Designing a minibinder against a DUF2141 domain-containing protein

The target was a DUF2141 domain-containing protein from Gammaproteobacteria.

Target sequence: MLVKAKEVTIEVLNIDVVRQGNIIVMIFAKEGFPKQHQQALMSQTQLVTDKTQLFTFNIKEKEFAIKVLHDENQDGKVTKNWTGIYPKEGLGFSNKQKVGFTGPPVYKKSKMSLHQAPSNISISIIYP

Starting binder sequence: MEKTLEELVEEIKEALLRRYPGDPARVERETEERWWLAVMAQSPEEDREAKRYYREYIAELRQ

The two are predicted to dock like this:
């Protein structure tokens, strides 16, 4: 059976424009989620220009999760001060998952089915 | 047998609860901050650096 890719638009909300830098949207399968950016299946990067920005992907995977990163220093990595100042870069995850007291997002709760996913998905960035 | 960064965050949480039993907001905030770093460390070098800082923090909390 031939499975066609579906066009999915991700609306990234709550972007803090004053911080500048880039927004990176990453599509994951289970492997590497939520941590290892190099294991993302797809990624797109846009310069910050607005409090809301749109990213469009052609996704062919039956299941996937989404991670959004506000990369303030534009190197694709989390910037942090190892002397005790923790990263201030924003994160967003599919299904309203977030880093919390009990831990980071898990794939099982973050995953979406391509078949059932809306063509427009909204993800709000949360800043620590 | 080396602990993962995530296992160290759980130790930090336990140490914070012991050290600041009357300050649940601080325990929550500092635990969440360490989860943020743990989910963002990308390279083996970043992982090792984060582990070193977390082990030092655990020792400080247990003094």
């Amino acid at each position: 059976m031939l499975v066609k890719a579906k066009e999915v638009t991700i609306e990234v909300l709550n972007i803090d424009v004053v911080r500048q830098g880039n927004i990176i949207v990453m599509i994951f399968a289970k492997e590497g989620f939520p941590k290892q950016h190099q294991q993302a299946l797809m990624s797109q990067t846009q310069l910050v220009t607005d409090k809301t920005q749109l990213f469009t992907f052609n996704i062919k995977e039956k299941e996937f999760a989404i991670k959004v990163l506000h990369d303030e220093n534009q190197d694709g990595k989390v910037t942090k001060n190892w002397t005790g100042i923790y990263p201030k870069e924003g994160l967003g995850f599919s299904n309203k998952q977030k880093v919390g007291f009990t831990g980071p997002p898990v794939y099982k709760k973050s995953k979406m089915s391509l078949h059932q996913a809306p063509s427009n998905i909204s993800i709000s960035i949360i800043y620590p | 047998m080396e602990k993962t960064l995530e296992e160290l965050v759980e130790e930090i949480k336990e140490a914070l609860l012991r050290r600041y039993p009357g300050d649940p907001a601080r325990v929550e905030r500092e635990t969440e901050e360490r989860w943020w770093l743990a989910v963002m460390a990308q390279s083996p070098e970043e992982d090792r650096e984060a582990k070193r800082y977390y082990r030092e923090y655990i020792a400080e909390l247990r003094q």

All structures and binding effects described here were computed, not measured.

Trial 1. E49R was predicted to be neutral relative to the starting design, which remained the reference (the best design so far). Binder Glu49, in helix 3, only grazed target Trp82, and arginine did the same. The position probably lay too near the rim of the interface for a charge reversal to matter.

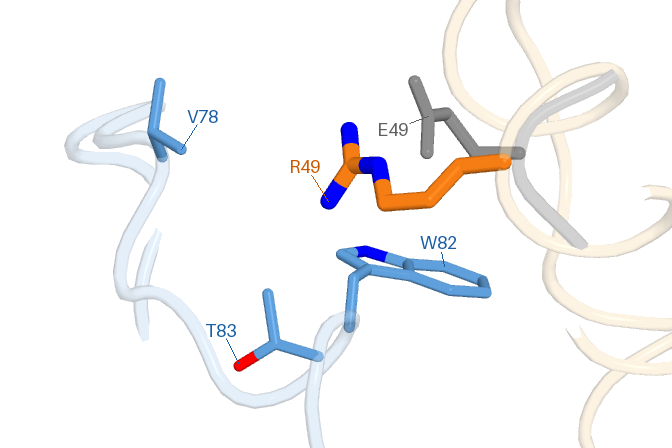
E49R near target Val78, Trp82 and Thr83, with the old side chain gray, the new one orange and target residues blue. In every panel, a dashed line is a polar contact in that particular model; a bond that most other predictions lack is treated as absent in the text.

Trial 2. W35R/W36Y/Q42D was expected to hurt binding severely. In helix 2 of the reference, Trp35 hydrogen-bonded to the backbone of target Phe101, and Trp36 lay against target Leu91, Val99, Ile126 and Pro128. Binder Gln42, in the following loop, bonded to the backbone of target Lys35 and His37. The variant could not be placed reliably on the target, and no single edit could be blamed.

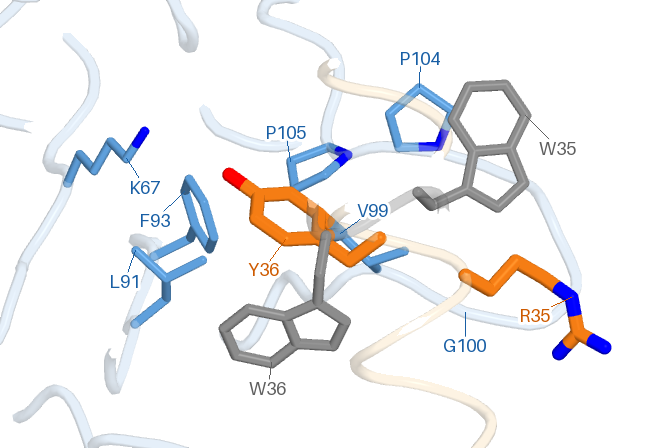
W35R and W36Y, with target residues including Leu91, Phe93, Val99 and Pro104.

Trial 3. V39W underperformed the reference in silico. Binder Val39, in helix 2, had rested against target Pro34 and Pro104. With tryptophan, no dependable binding geometry emerged, perhaps because the much larger ring did not fit the space available to valine.

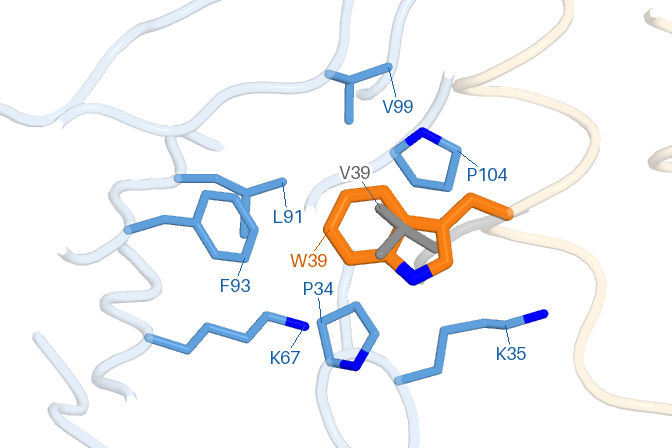
V39W amid target Pro34, Lys35, Lys67, Leu91, Phe93, Val99 and Pro104.

Trial 4. E32I was predicted to boost binding greatly, and the variant became the reference. Both side chains at this helix 2 position contacted target Gly100 and Phe101, so the gain probably came from better-matched chemistry. A carboxylate pays to shed water beside a nonpolar surface, whereas isoleucine benefits from burial. The improvement came despite the loss of a hydrogen bond from the backbone of binder Ala38 to target Lys35.

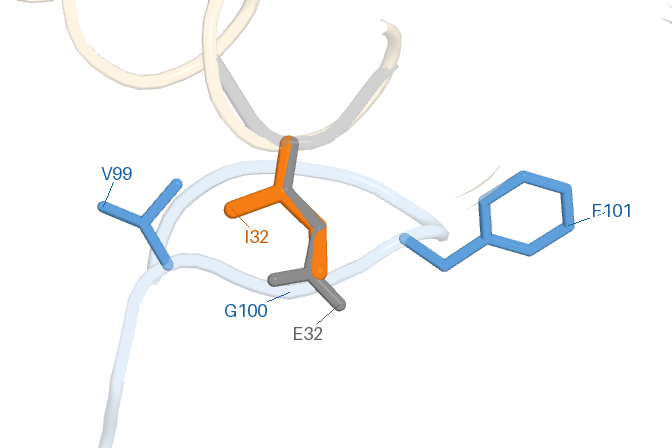
E32I beside target Val99, Gly100 and Phe101.

Trial 5. R18K had no appreciable predicted effect and was not kept. Neither side chain at this helix 1 position made a lasting contact with the target. Elsewhere, binder Glu33 gained a salt bridge to target Lys88, and binder Tyr53 gained hydrogen bonds to the target backbone, without evident benefit.

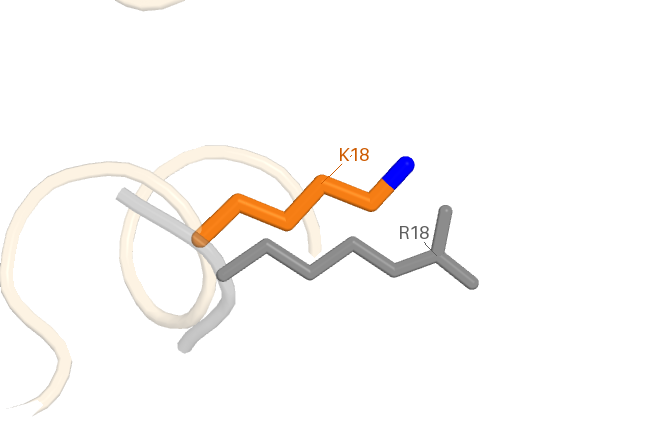
R18K, with no target residue near enough to be drawn.

Trial 6. The predicted effect of Q42E was strongly negative. Glutamate still hydrogen-bonded to target His37 but lost the bond to the backbone of target Lys35, and binder Val39 lost contact with target Pro34 and Lys35. Glutamine's amide can donate hydrogen bonds and a carboxylate cannot, which may have mattered for a side chain of this length, although the contacts did not fully explain so large a penalty.

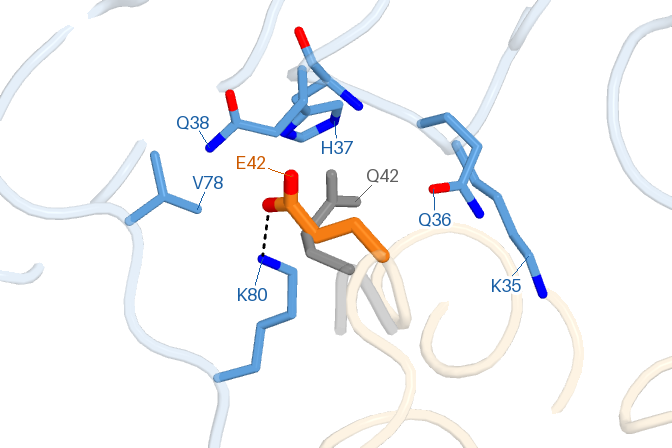
Q42E with target Lys35, Gln36, His37, Gln38, Val78 and Lys80.

Trial 7. W35S/W36V/E46V was predicted to diminish binding sharply. In the reference, Trp35 lay along target residues Phe101 to Pro104, while Trp36 covered the patch around target Leu91 and hydrogen-bonded to the backbone of target Glu89. Binder Glu46, in helix 3, only skimmed the target. The variant gave no trustworthy complex, plausibly because both large rings were gone, though the three effects could not be separated.

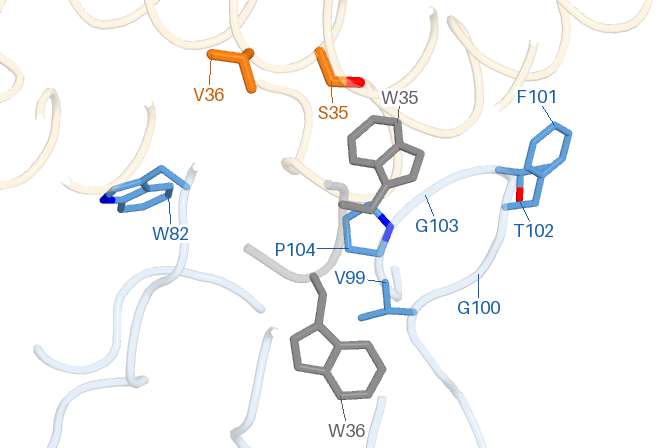
W35S and W36V laid onto the reference's pose, with target Trp82 and Val99 through Pro104.

Trial 8. E28W/R34Q/L37W underperformed by a wide margin in silico. Of these helix 2 residues, Glu28 had contacted target Phe101, Arg34 had no steady partner, and Leu37 had lain against target Lys80 and Trp82. The variant's placement was uncertain. Crowding by the two new tryptophans was one possible cause, but neither was tested alone.

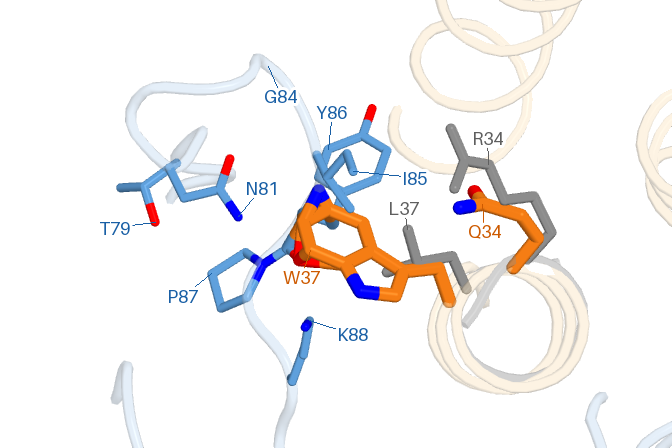
R34Q and L37W near target residues including Ile85, Tyr86, Pro87 and Lys88.

Trial 9. Q42D/E46A/A50L was predicted to be neutral, so the reference stood. Binder Asp42 touched and hydrogen-bonded to target His37 but lacked glutamine's bonds to the target backbone. In helix 3, neither Ala46 nor Leu50 held a steady contact, whereas Ala50 had met target Trp82. The backbone of binder Val39 gained a bond to target Lys67, which may have compensated. In this combination at least, position 42 tolerated an acid, so charge alone was unlikely to explain trial 6.

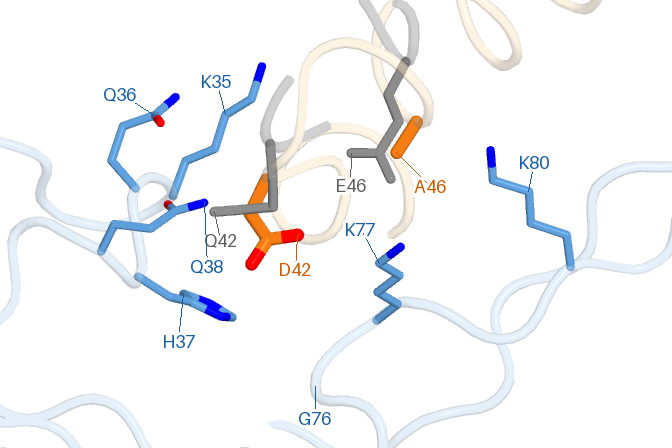
Q42D and E46A, with target residues including Lys35, His37, Lys77 and Lys80.

Trial 10. W36V was predicted to be deleterious. Binder Trp36 had reached target Gly90, Leu91, Val99, Ile126 and Pro128 and bonded to the backbone of target Glu89. Of these partners, valine retained only Val99. Although hydrophobic, it appeared too short to span this broad patch.

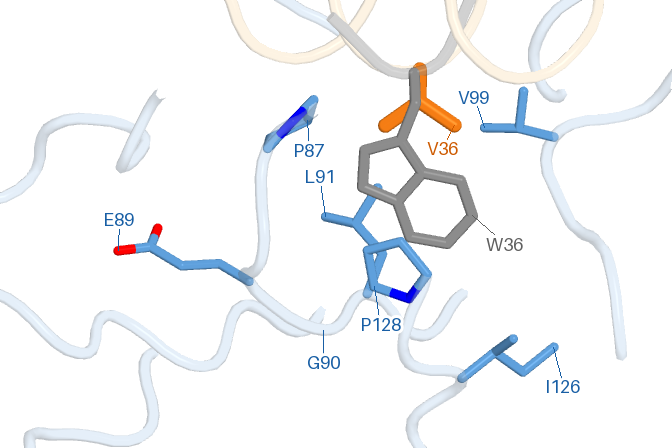
W36V facing target Pro87, Glu89, Gly90, Leu91, Val99, Ile126 and Pro128.

Trial 11. Q42L was expected to hurt binding badly. Leucine resembles glutamine in size, but its side chain could make none of the hydrogen bonds to target Lys35 and His37, and the modelled binder found no convincing position. Glutamine, glutamate and aspartate had all bonded to His37, suggesting that a polar group was needed here, though not sufficient.

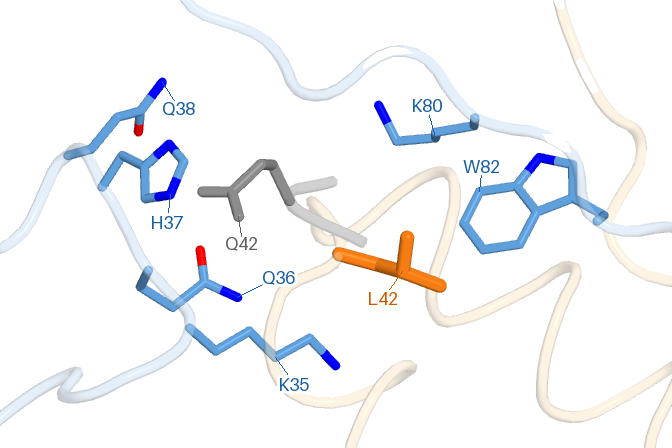
Q42L superimposed on the reference's pose, near target Lys35 through Gln38, Lys80 and Trp82.

Trial 12. For W36M, the predicted effect was negative. Methionine reached target Leu91, Val99 and Pro128, more of the patch than valine had, but missed Gly90, Ile126 and the backbone bond to Glu89. Together, trials 10 and 12 suggested that this site favored tryptophan's wide ring and its NH donor over nonpolar character alone.

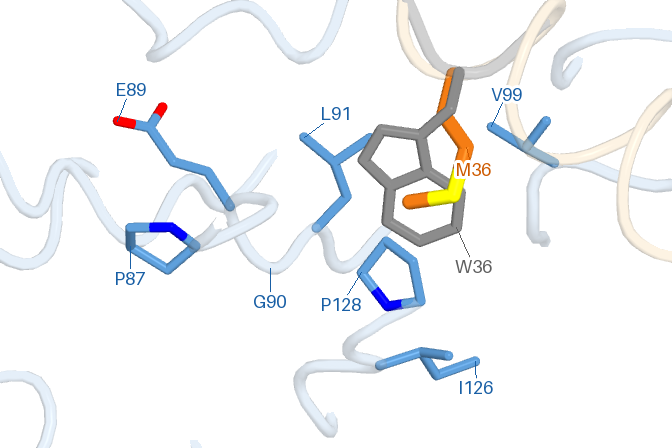
W36M among target Pro87, Glu89, Gly90, Leu91, Val99, Ile126 and Pro128.

Trial 13. E33R/E46D/A50L outperformed the reference in silico, and all three edits were carried forward alongside E32I. In helix 2, Glu33 had only brushed target Tyr86 and Pro87, whereas Arg33 lay against both. Binder Arg34, Leu37 and Tyr53 also gained contacts with target Ile85. Binder Asp46 scarcely reached target Lys80, and Leu50 lost alanine's contact with target Trp82. A closer fit to this target loop plausibly explained the gain, since arginine's long chain and flat tip suit ring surfaces, but no variant isolated its contribution.

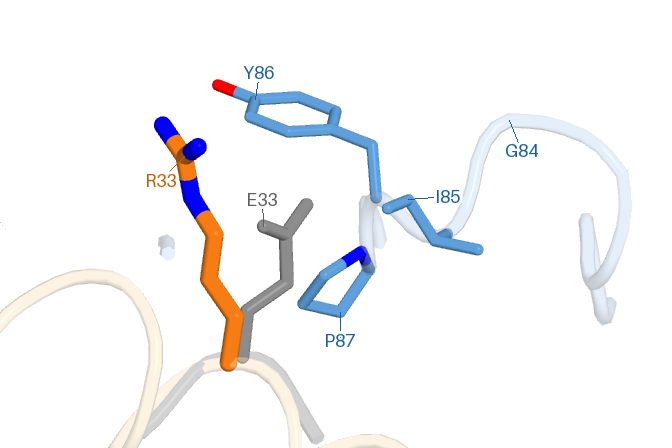
E33R alongside target Gly84, Ile85, Tyr86 and Pro87.

Trial 14. L37Q was predicted to be highly deleterious. In the new reference, Leu37 nestled against target Ile85 and Pro87; with glutamine, the complex could not be modelled with confidence. An amide was probably a poor match for these two nonpolar side chains, which offered it no hydrogen-bonding partner.

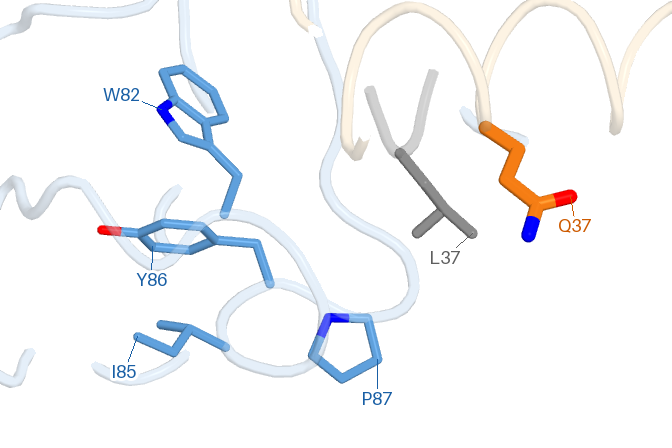
L37Q with target Trp82, Ile85, Tyr86 and Pro87.

Trial 15. A38W was expected to help binding and was adopted into the reference. Binder Ala38, in helix 2, had hardly reached target Lys35, but tryptophan covered target Pro34, Lys35 and Pro104. It took over both prolines from binder Val39, and the broader packing apparently outweighed a lost hydrogen bond from binder Arg34 to the backbone of target Ile85. Adjacent helical residues point about 100 degrees apart, which may be why tryptophan suited position 38 but not 39.

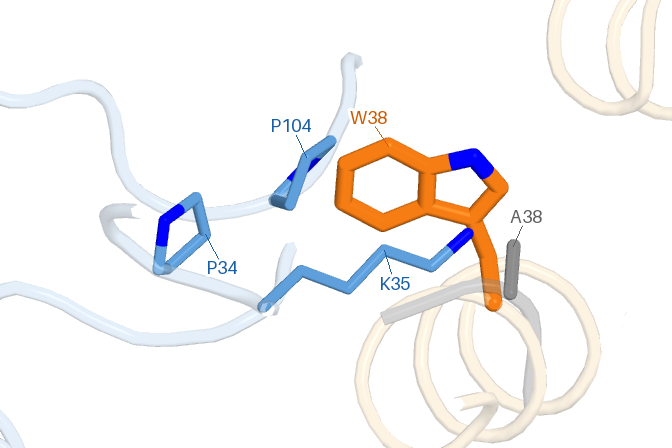
A38W beside target Pro34, Lys35 and Pro104.

Trial 16. W35S was predicted to diminish binding greatly. Binder Trp35 had hydrogen-bonded to the backbone of target Phe101 and lain across target Thr102, Gly103 and Pro104. Serine made only glancing contact with target Val99 and Gly103. Glycine leaves a loop's backbone open to a flat ring, and serine was probably too small either to cover it or to reach the bonding partner.

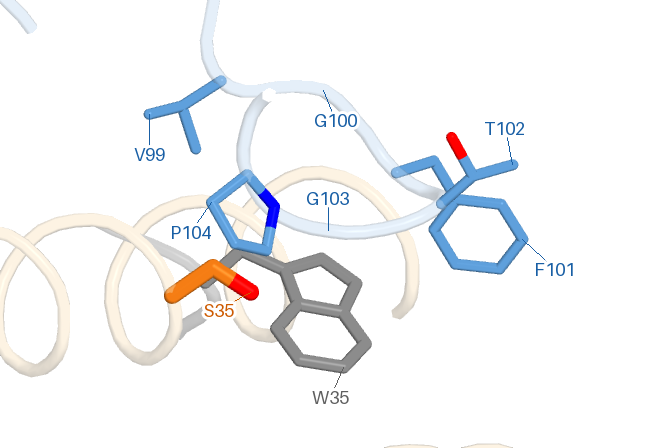
W35S along the target segment from Val99 to Pro104.

Trial 17. D46L had a strongly negative predicted effect. Binder Asp46 had only lightly touched target Lys80 and Trp82, while leucine settled against target Val78 and Trp82. The binder shifted, however, and its Arg33 lost target Pro87 while its Trp35 lost the hydrogen bond to target Phe101. A new hydrophobic contact at the rim thus seemed to come at the expense of more valuable central ones.

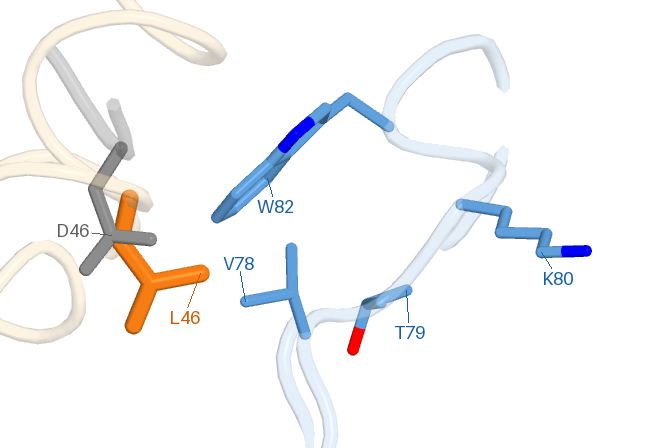
D46L near target Val78, Thr79, Lys80 and Trp82.

Trial 18. W35F heavily underperformed the reference in silico. Phenylalanine kept an aromatic ring but lacked the NH with which tryptophan bonded to the backbone of target Phe101, and no reliable arrangement of the complex emerged. With trial 16, this suggested that the site needed tryptophan's size, its hydrogen bond, or both.

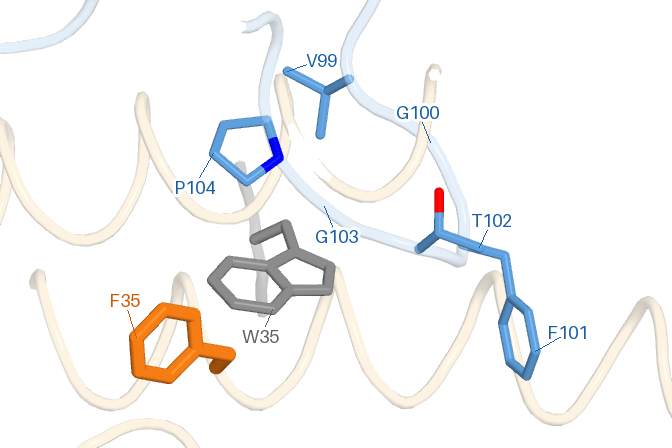
W35F laid onto the reference's pose, beside target Val99 through Pro104.

The best design overall came from trial 15 and carried E32I/E33R/A38W/E46D/A50L. It far outperformed the starting design in silico, and its interface was predicted with confidence.

Final binder sequence: MEKTLEELVEEIKEALLRRYPGDPARVERETIRRWWLWVMAQSPEDDRELKRYYREYIAELRQ

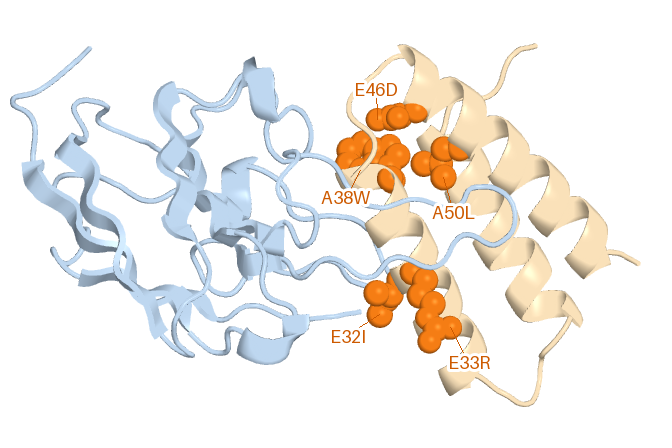
The whole final complex, with the target pale blue, the binder pale orange and side chains that differ from the start as orange spheres.

The predictions favored a binder whose helix 2 laid large, mostly nonpolar side chains against the target's loops and neighboring strands. Tryptophan was preferred at binder positions 35 and 36, where it combined broad packing with a hydrogen bond to the target backbone, at Phe101 and Glu89 respectively. Around this pair, the favored residues were isoleucine at 32 against target Phe101, leucine at 37 against target Ile85 and Pro87, and tryptophan at 38 against target Pro34, Lys35 and Pro104. Binder position 42 called for a hydrogen-bonding partner for target His37, with glutamine the safest choice. Binder Arg33, against target Tyr86 and Pro87, was supported only together with Asp46 and Leu50.

The predictions disfavored shrinking binder Trp35 or Trp36, placing glutamate at 32 or glutamine at 37 against nonpolar surfaces, enlarging Val39 to tryptophan, and using leucine or glutamate at 42. They also disfavored leucine at 46, where extra packing at the rim came with a shift of the binder and the loss of central contacts.